# Editing a nanobody against ThiS

The target is the thiamine biosynthesis protein ThiS from Aeromicrobium.

Target sequence: MTAGHISIVLDGTPTKVPAGSTLRETIARHIDRELDASSAPIDGGRLGVAVAVDGMVVPRGDWHDHLMVDGAAVDVVTATQGG

Starting nanobody, numbered sequentially rather than by an antibody scheme: QVKLEESGGGLVQAGRSLRLSCAASEHLDRLQSMGWFRQAPGKERESVAVINLLIGGTSYADSVKGRFTISRDNAKKTLYLQMNSLKPEDTAVYYCAARSFGSDEYDSWGQGTQVTVSS

The predicted pose of the binder on its target:
């Protein structure tokens, strides 16, 4: 309801995020995990996800400076099973 | 918490330029992002241009790309919006807003400055 949001599609669901949000802060909120400057979980656990924006994988090292744009399609998928 | 005051609005002919300023009450490096938003009569407030103050990245609405430029001067605690090639559909009240670290909302807003573009 608050002004200053943009709309993205997060795992197929229309989702509002603050304009100027990074991918890191968007993913952290989506998966309910706190992430450090390297986008690693501060609790020490394995992250276990890969992220694509508009069909292109964004490496975890790039999340911190990837700005969300209105209409972006963000897909969060379980990373490598068993491997 | 941060106080924001816009200036530089006014009446301008289509095709001309205008620069908006937003003075902040505290240093900009204490904020996560800032931006310009606008609201025309009878319409919802929309994002125009945003800067992430941590990484310097900028984002623009499609309707203003190539015409508007957001910038800042940290020494003056001021955010700017350079608006070139103005169109009547740019007519709106323009608001400056700031987002604190960790917030999922823009929590500080100016009072707005009117921009009216005549054909």
């Amino acid at each position: 309801m608050t002004a200053g949001h943009i709309s993205i599609v997060l795992d197929g669901t229309p989702t509002k995020v603050p304009a100027g949000s990074t991918l890191r802060e968007t993913i952290a909120r989506h998966i309910d995990r706190e992430l450090d400057a390297s986008s690693a979980p501060i609790d020490g656990g394995r992250l276990g996800v890969a992220v694509a924006v508009d069909g292109m994988v964004v490496p975890r090292g790039d999340w911190h400076d990837h700005l969300m744009v209105d209409g972006a399609a963000v897909d969060v998928v379980t990373a490598t099973q068993g491997g | 918490q941060v106080k924001l005051e816009e200036s530089g609005g006014g009446l301008v002919q289509a095709g001309r330029s205008l620069r908006l300023s937003c003075a902040a009450s505290e240093h900009l490096d204490r904020l996560q992002s800032m931006g310009w938003f606008r609201q025309a009569p009878g319409k919802e407030r929309e994002s125009v241009a945003v800067i992430n103050l941590l990484i310097g990245g900028t984002s623009y609405a499609d309707s203003v790309k190539g015409r508007f430029t957001i910038s800042r001067d940290n020494a003056k605690k001021t955010l700017y919006l350079q608006m070139n090639s103005l169109k009547p559909e740019d007519t709106a009240v323009y608001y400056c807003a700031a987002r604190s670290f960790g917030s999922d909302e823009y929590d500080s807003w100016g009072q707005g400055t009117q921009v009216t573009v005549s054909s």

Every structure and binding outcome here is a prediction from modelling the interface, not a measurement.

1. The R99D mutant's predicted grip on the target is looser than the starting design's. Binder R99, in CDR3, rests against target P18 and forms a salt bridge with target E25. With aspartate there, the nanobody cannot be placed reliably. A likely reason is that the edit removes the bridge and brings a negative charge toward an acidic residue. The starting design remains the current lead.

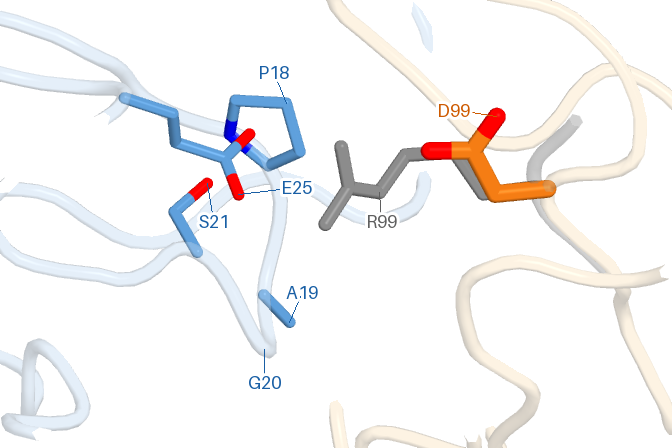
R99D laid onto the earlier design's pose, with the old side chain gray, the new one orange, and target P18, A19, G20, S21 and E25 blue. These views use one predicted model apiece and draw its polar contacts as dashes; the discussion ignores those that don't recur across predictions.

2. I'd call D104E neutral for predicted binding. In CDR3, binder D104 hydrogen-bonds through its backbone to target H5. Glutamate, longer by a methylene, keeps that bond and also reaches target R29, lying against it and forming a salt bridge. The added contacts bring no clear gain, perhaps because pairing exposed charges barely repays the cost of displacing their water. The edit is not kept.

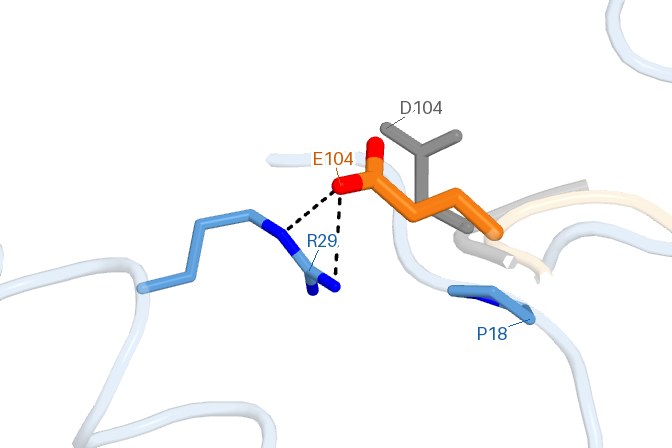
D104E, shown with target P18 and R29.

3. With S59T, in CDR2, predicted binding improves. Binder S59 has no lasting contact with the target, whereas threonine sits against target L67. Elsewhere, binder Y106 gains contact with target P18. Threonine keeps the hydroxyl and adds a methyl group, which plausibly helps cover a leucine already touched by binder N52 and I55. This mutant becomes the current lead.

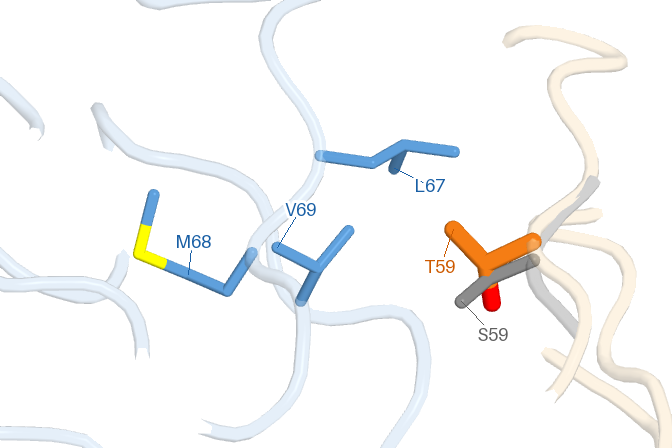
S59T, shown with target L67, M68 and V69.

4. R99K is flagged as sharply down in predicted affinity. Binder R99 meets target P18 and E25 in the current lead, but the lysine mutant has no dependable bound arrangement. Positive charge alone therefore seems insufficient. Arginine reaches farther, and its flat guanidinium group can engage a carboxylate in a geometry that lysine's amine cannot copy. R99 stays.

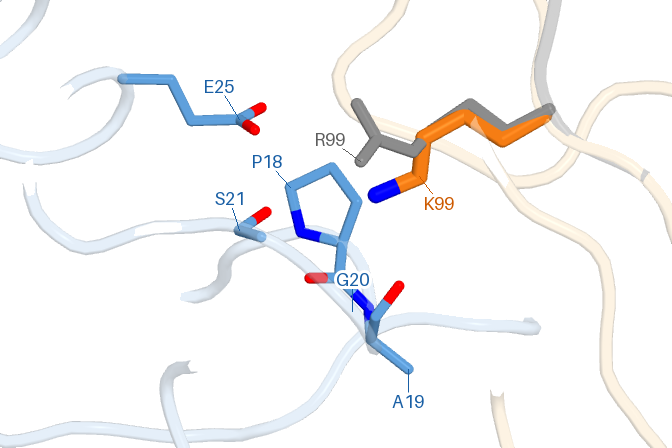
R99K laid onto the earlier design's pose, with target P18 through S21 and E25.

5. For binding to the target, S33A is predicted to be beneficial. Binder S33, in CDR1, only grazes target A19, and alanine makes no persistent contact, so the contacts do not explain the gain. Removing a hydroxyl beside a nonpolar patch may help, but that is a guess. S33A joins S59T in the current lead.

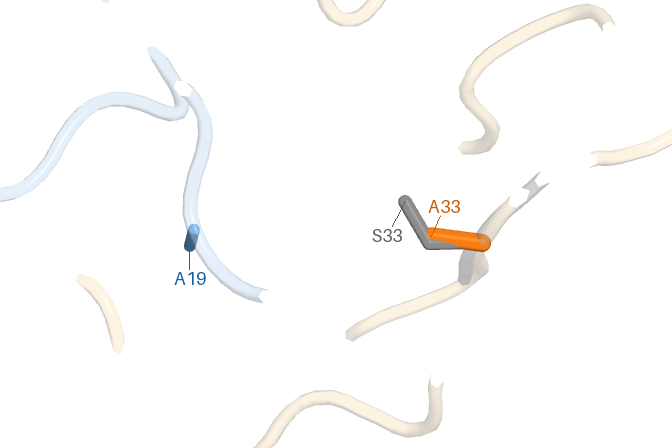
S33A, shown with target A19.

6. The Y106N mutant's modelled grip is far looser than the current lead's. Binder Y106, in CDR3, lies across target G4, P18 and A19 and hydrogen-bonds to the backbone of A19. The asparagine mutant yields no trustworthy complex. Its amide can form hydrogen bonds, but is probably too short and polar to replace a ring spread over these small residues. The edit is dropped.

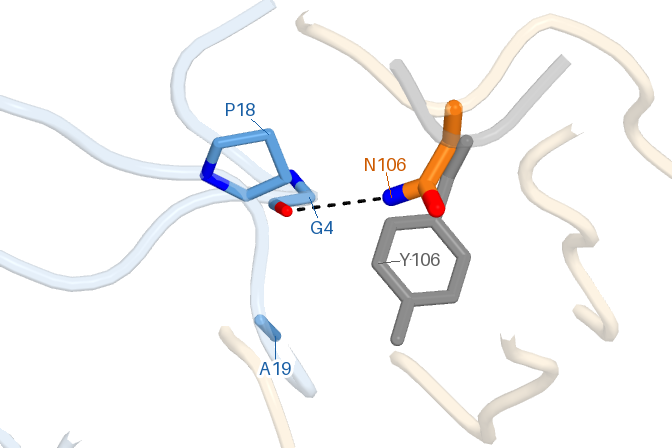
Y106N, shown with target G4, P18 and A19.

7. I'd call G57N a loser for predicted binding. Binder G57, in CDR2, just brushes target L67. Asparagine makes fuller contact with that leucine and adds a hydrogen bond to the backbone of target D65, so the contacts alone do not account for the decline. The loop may need a backbone shape that glycine adopts more easily. The current lead keeps G57.

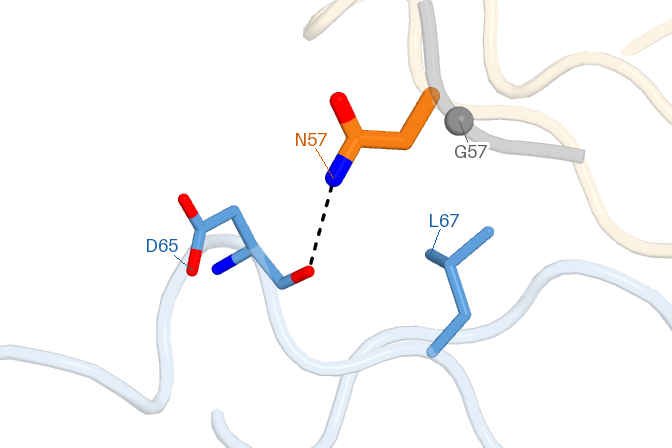
G57N, shown with target D65 and L67.

8. With Y106D, computed binding worsens greatly. The binder's tyrosine covers target G4, P18 and A19, while the aspartate mutant finds no convincing position on the target. A short carboxylate would leave much of that surface uncovered, and none of those residues offers a positive charge to compensate for burying it. The current lead is unchanged.

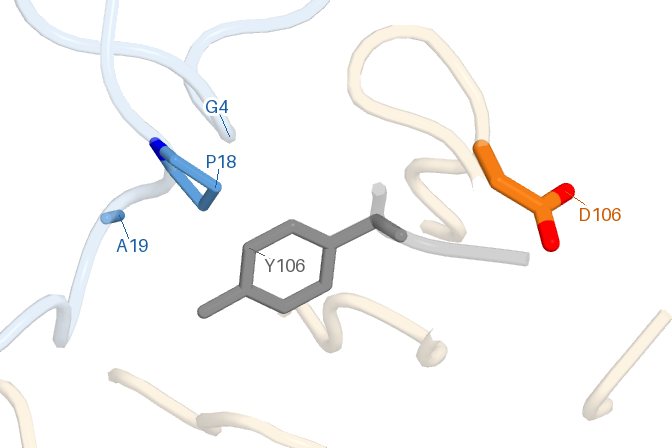
Y106D, shown with target G4, P18 and A19.

9. The predicted affinity flag for Y106W points steeply down. Tryptophan keeps an aromatic surface at this binder position, yet the complex is too uncertain to assign new contacts. Its larger ring system may not fit where tyrosine meets target G4, P18 and A19, and its hydrogen-bond donor sits in a different place. Aromatic character does not appear to be enough, and Y106 stays.

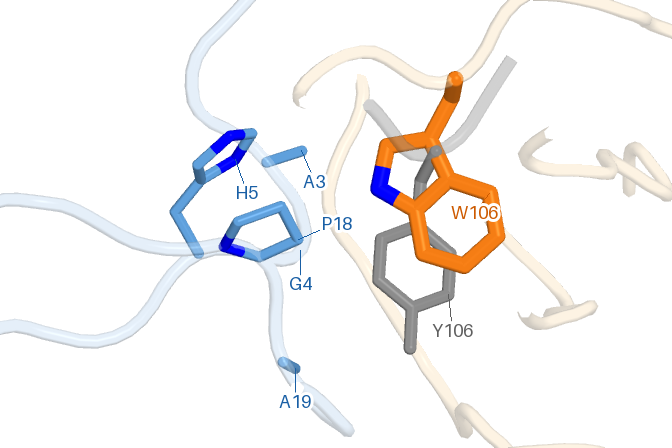
Y106W, shown with target A3, G4, H5, P18 and A19.

10. For binding to the target, N52S is predicted to be strongly detrimental. Binder N52, in CDR2, hydrogen-bonds to the backbone of target G20 and leans on target L67. No reliable placement emerges with serine. Although also polar, serine is shorter and probably cannot reach the backbone while staying in touch with the leucine. The edit is discarded.

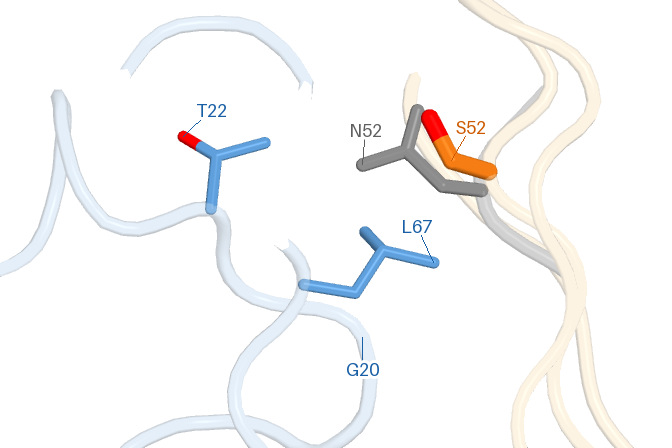
N52S, shown with target G20, T22 and L67.

11. The Q32R mutant's predicted hold on the target is much looser than the current lead's. Binder Q32, in CDR1, hydrogen-bonds to target E25 in the starting design but only skims it in the current lead. Arginine might seem a natural partner for that glutamate, yet the mutant has no well-defined binding mode. Losing so faint a contact hardly explains this. A second arginine may crowd or repel binder R99, which already pairs with target E25. Q32 is retained.

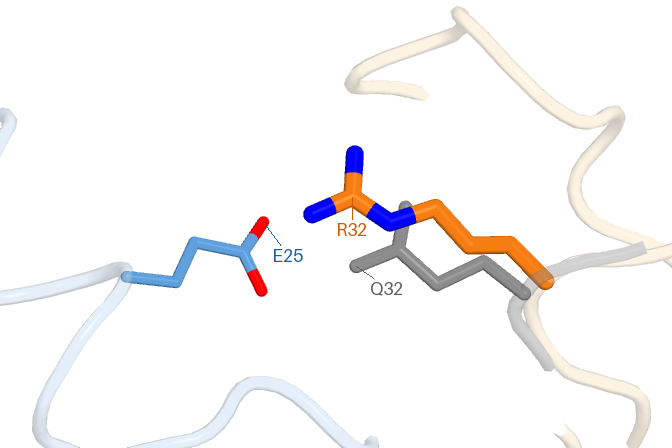
Q32R, shown with target E25.

12. I'd call R99V a heavy loser for modelled binding. In the current lead, binder R99 touches target P18 and bridges to target E25, but also lies near the like charge of target R29. Valine would remove that repulsion, yet the mutant cannot be positioned with any certainty. Any relief is apparently outweighed by losing arginine's reach and salt bridge. The current lead stands.

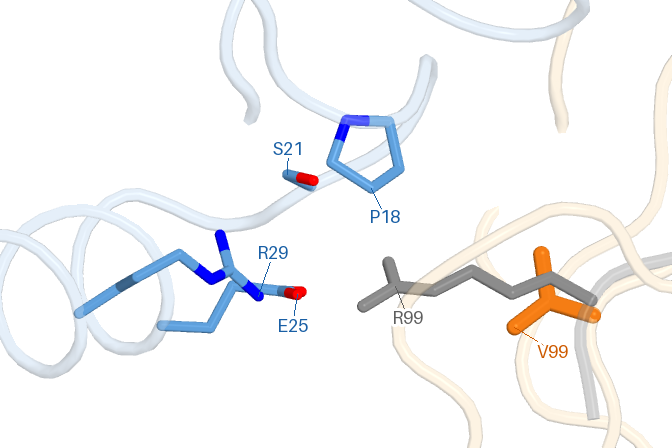
R99V laid onto the earlier design's pose, with target P18, S21, E25 and R29.

13. With Y106F, predicted binding worsens sharply. The edit removes only the hydroxyl from the binder's tyrosine, leaving a ring that could in principle still cover target G4, P18 and A19. Even so, no credible complex results. This points to the hydrogen bond with the target A19 backbone as a key feature. A need for both a ring and a precisely placed hydroxyl would also fit the asparagine, aspartate and tryptophan mutants. Y106 is kept.

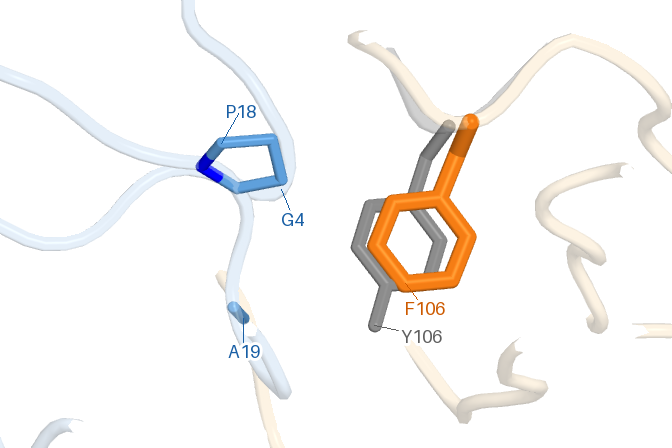
Y106F, shown with target G4, P18 and A19.

14. D104E, now made alongside S33A and S59T, is flagged as flat in predicted affinity. In this background binder D104 already forms a salt bridge with target R29. Glutamate keeps the bridge, lies against that arginine and makes a backbone hydrogen bond to target H5. As in mutant 2, the extra contacts leave the outcome about the same, suggesting that the two acids are interchangeable here. The edit is not carried forward.

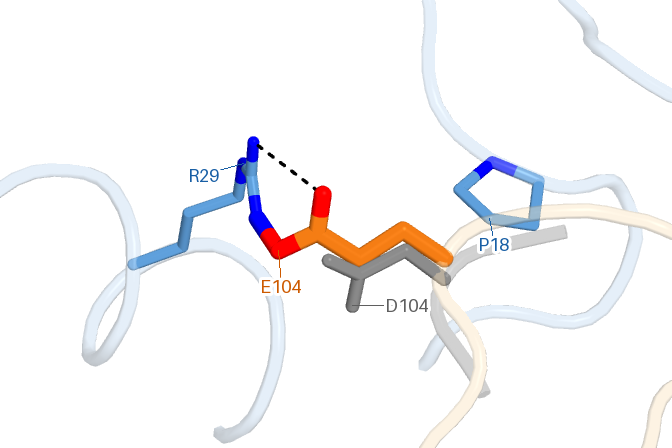
D104E, shown with target P18 and R29.

15. For binding to the target, D104F is computed to be beneficial. The binder gives up its salt bridge with target R29, and phenylalanine instead nestles against target H5, P18 and R29, with a backbone hydrogen bond to H5. Neighbouring binder E105 also gains a hydrogen bond to target H5. Histidine, proline and arginine all offer surfaces that suit an aromatic ring. Since glutamate makes the same backbone bond without benefit, the broader packing is the likelier source of the gain. D104F joins S33A and S59T in the current lead.

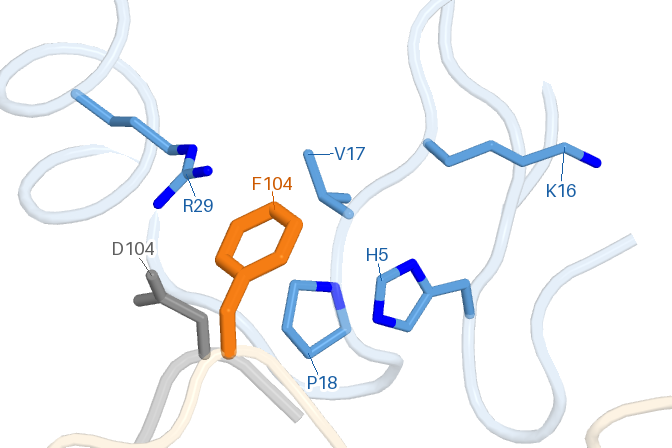
D104F, shown with target H5, K16, V17, P18 and R29.

16. The R99F mutant's expected grip is far looser than the current lead's. Binder R99 still contacts target P18 and E25, and replacing it with phenylalanine leaves the bound arrangement unresolved. A ring could in principle lie on the proline, but cannot form a salt bridge with the glutamate. Together with aspartate, lysine and valine, this suggests that the position needs both arginine's charge and its shape. The edit is dropped.

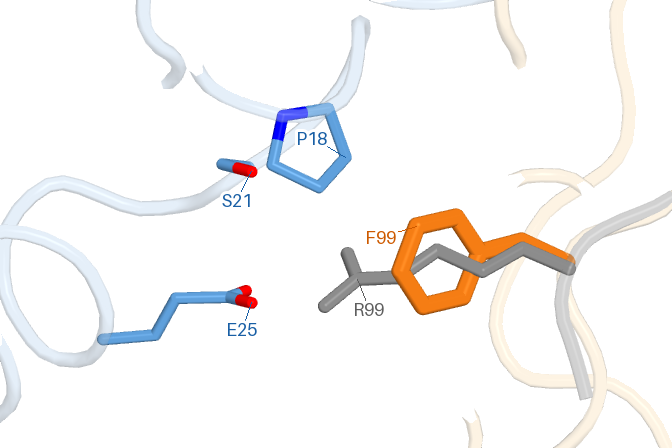
R99F laid onto the earlier design's pose, with target P18, S21 and E25.

17. I'd call G57K a loser for computed binding. Where the binder's glycine scarcely meets target L67, lysine lies against target D65 and L67, forming a salt bridge with D65 and a hydrogen bond to its backbone. Meanwhile, binder V50 loses contact with target G20. Both asparagine and lysine add local contacts yet fare worse, so a side chain here may strain or shift CDR2 at a cost those contacts cannot repay. G57 stays.

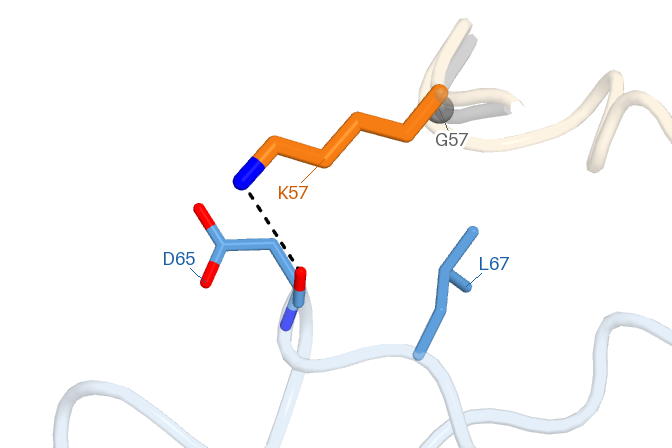
G57K, shown with target D65 and L67.

18. With E105D, in CDR3, predicted binding holds about level. The shorter acid preserves the hydrogen bond that binder E105 makes to target H5. Binder Y106 loses its contact with target P18, with no evident penalty. Either carboxylate seems able to serve the histidine, and with no clear gain the current lead keeps E105.

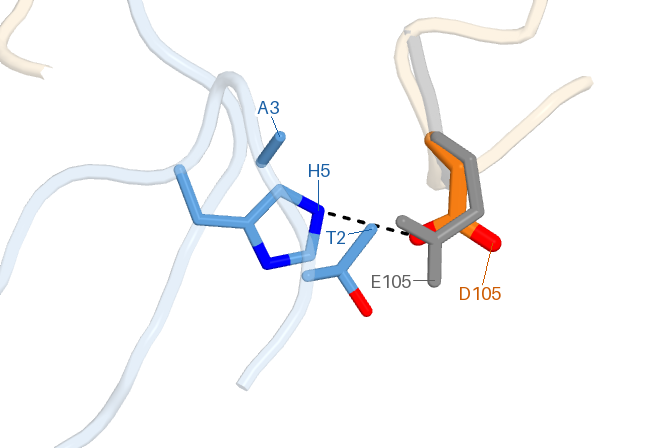
E105D, shown with target T2, A3 and H5.

19. N52Y is flagged as far down in predicted affinity. Binder N52 bonds to the backbone of target G20 while touching target L67, and the tyrosine mutant cannot be seated convincingly. The ring is probably too bulky, with its hydroxyl too far out to replace the amide. As the smaller serine also fares badly, this site seems to need asparagine's particular length and bonding geometry. The edit is not kept.

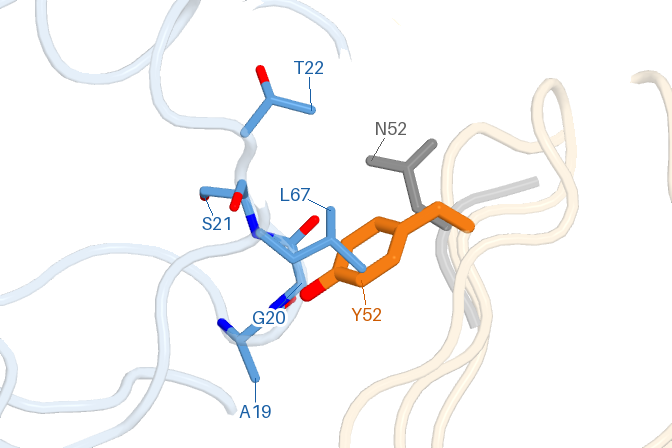
N52Y laid onto the earlier design's pose, with target A19 through T22 and L67.

The best design overall is mutant 15, carrying S33A, S59T and D104F. It is predicted to bind far better than the starting nanobody, with moderate confidence in the modelled interface.

Final sequence: QVKLEESGGGLVQAGRSLRLSCAASEHLDRLQAMGWFRQAPGKERESVAVINLLIGGTTYADSVKGRFTISRDNAKKTLYLQMNSLKPEDTAVYYCAARSFGSFEYDSWGQGTQVTVSS

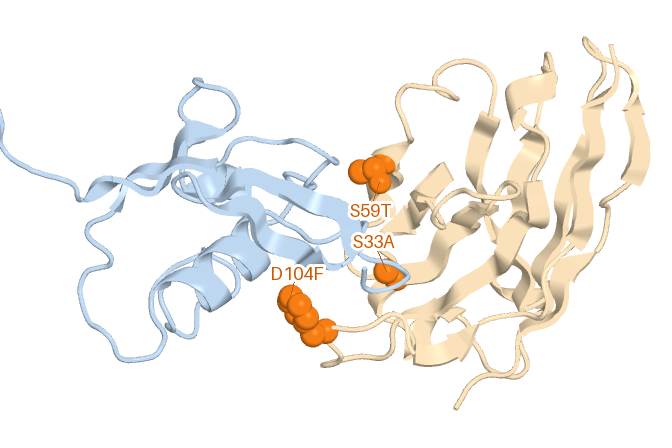
The whole final complex, with the target pale blue, the binder pale orange, and the side chains changed by S33A, S59T and D104F as orange spheres.

The predictions favor a binder built around R99, Y106 and N52, which together engage target P18 through G20 and E25. Binder position 99 needs arginine to lie on target P18 and pair with E25. Position 106 needs tyrosine to cover target G4, P18 and A19 and bond to the A19 backbone. Position 52 needs asparagine's compact amide for the target G20 backbone. Every replacement tried at these positions weakens predicted binding, including the conservative R99K and Y106F.

Around this core, the predictions favor added nonpolar character: phenylalanine at binder 104 against target H5, P18 and R29, threonine at binder 59 against target L67, and alanine at binder 33, whose benefit the contacts leave unexplained. Either acid serves at binder 105. Binder V50 and I55 also contact the target, and framework residues F37, E44 and W109 meet its N-terminal stretch, but no edit tests their importance.

The predictions argue against putting arginine at binder 32, giving up the glycine at binder 57, or trusting a new polar contact for its own sake. The extra hydrogen bonds and salt bridges of D104E, G57N and G57K bring no predicted gain, while better packing around an intact core does.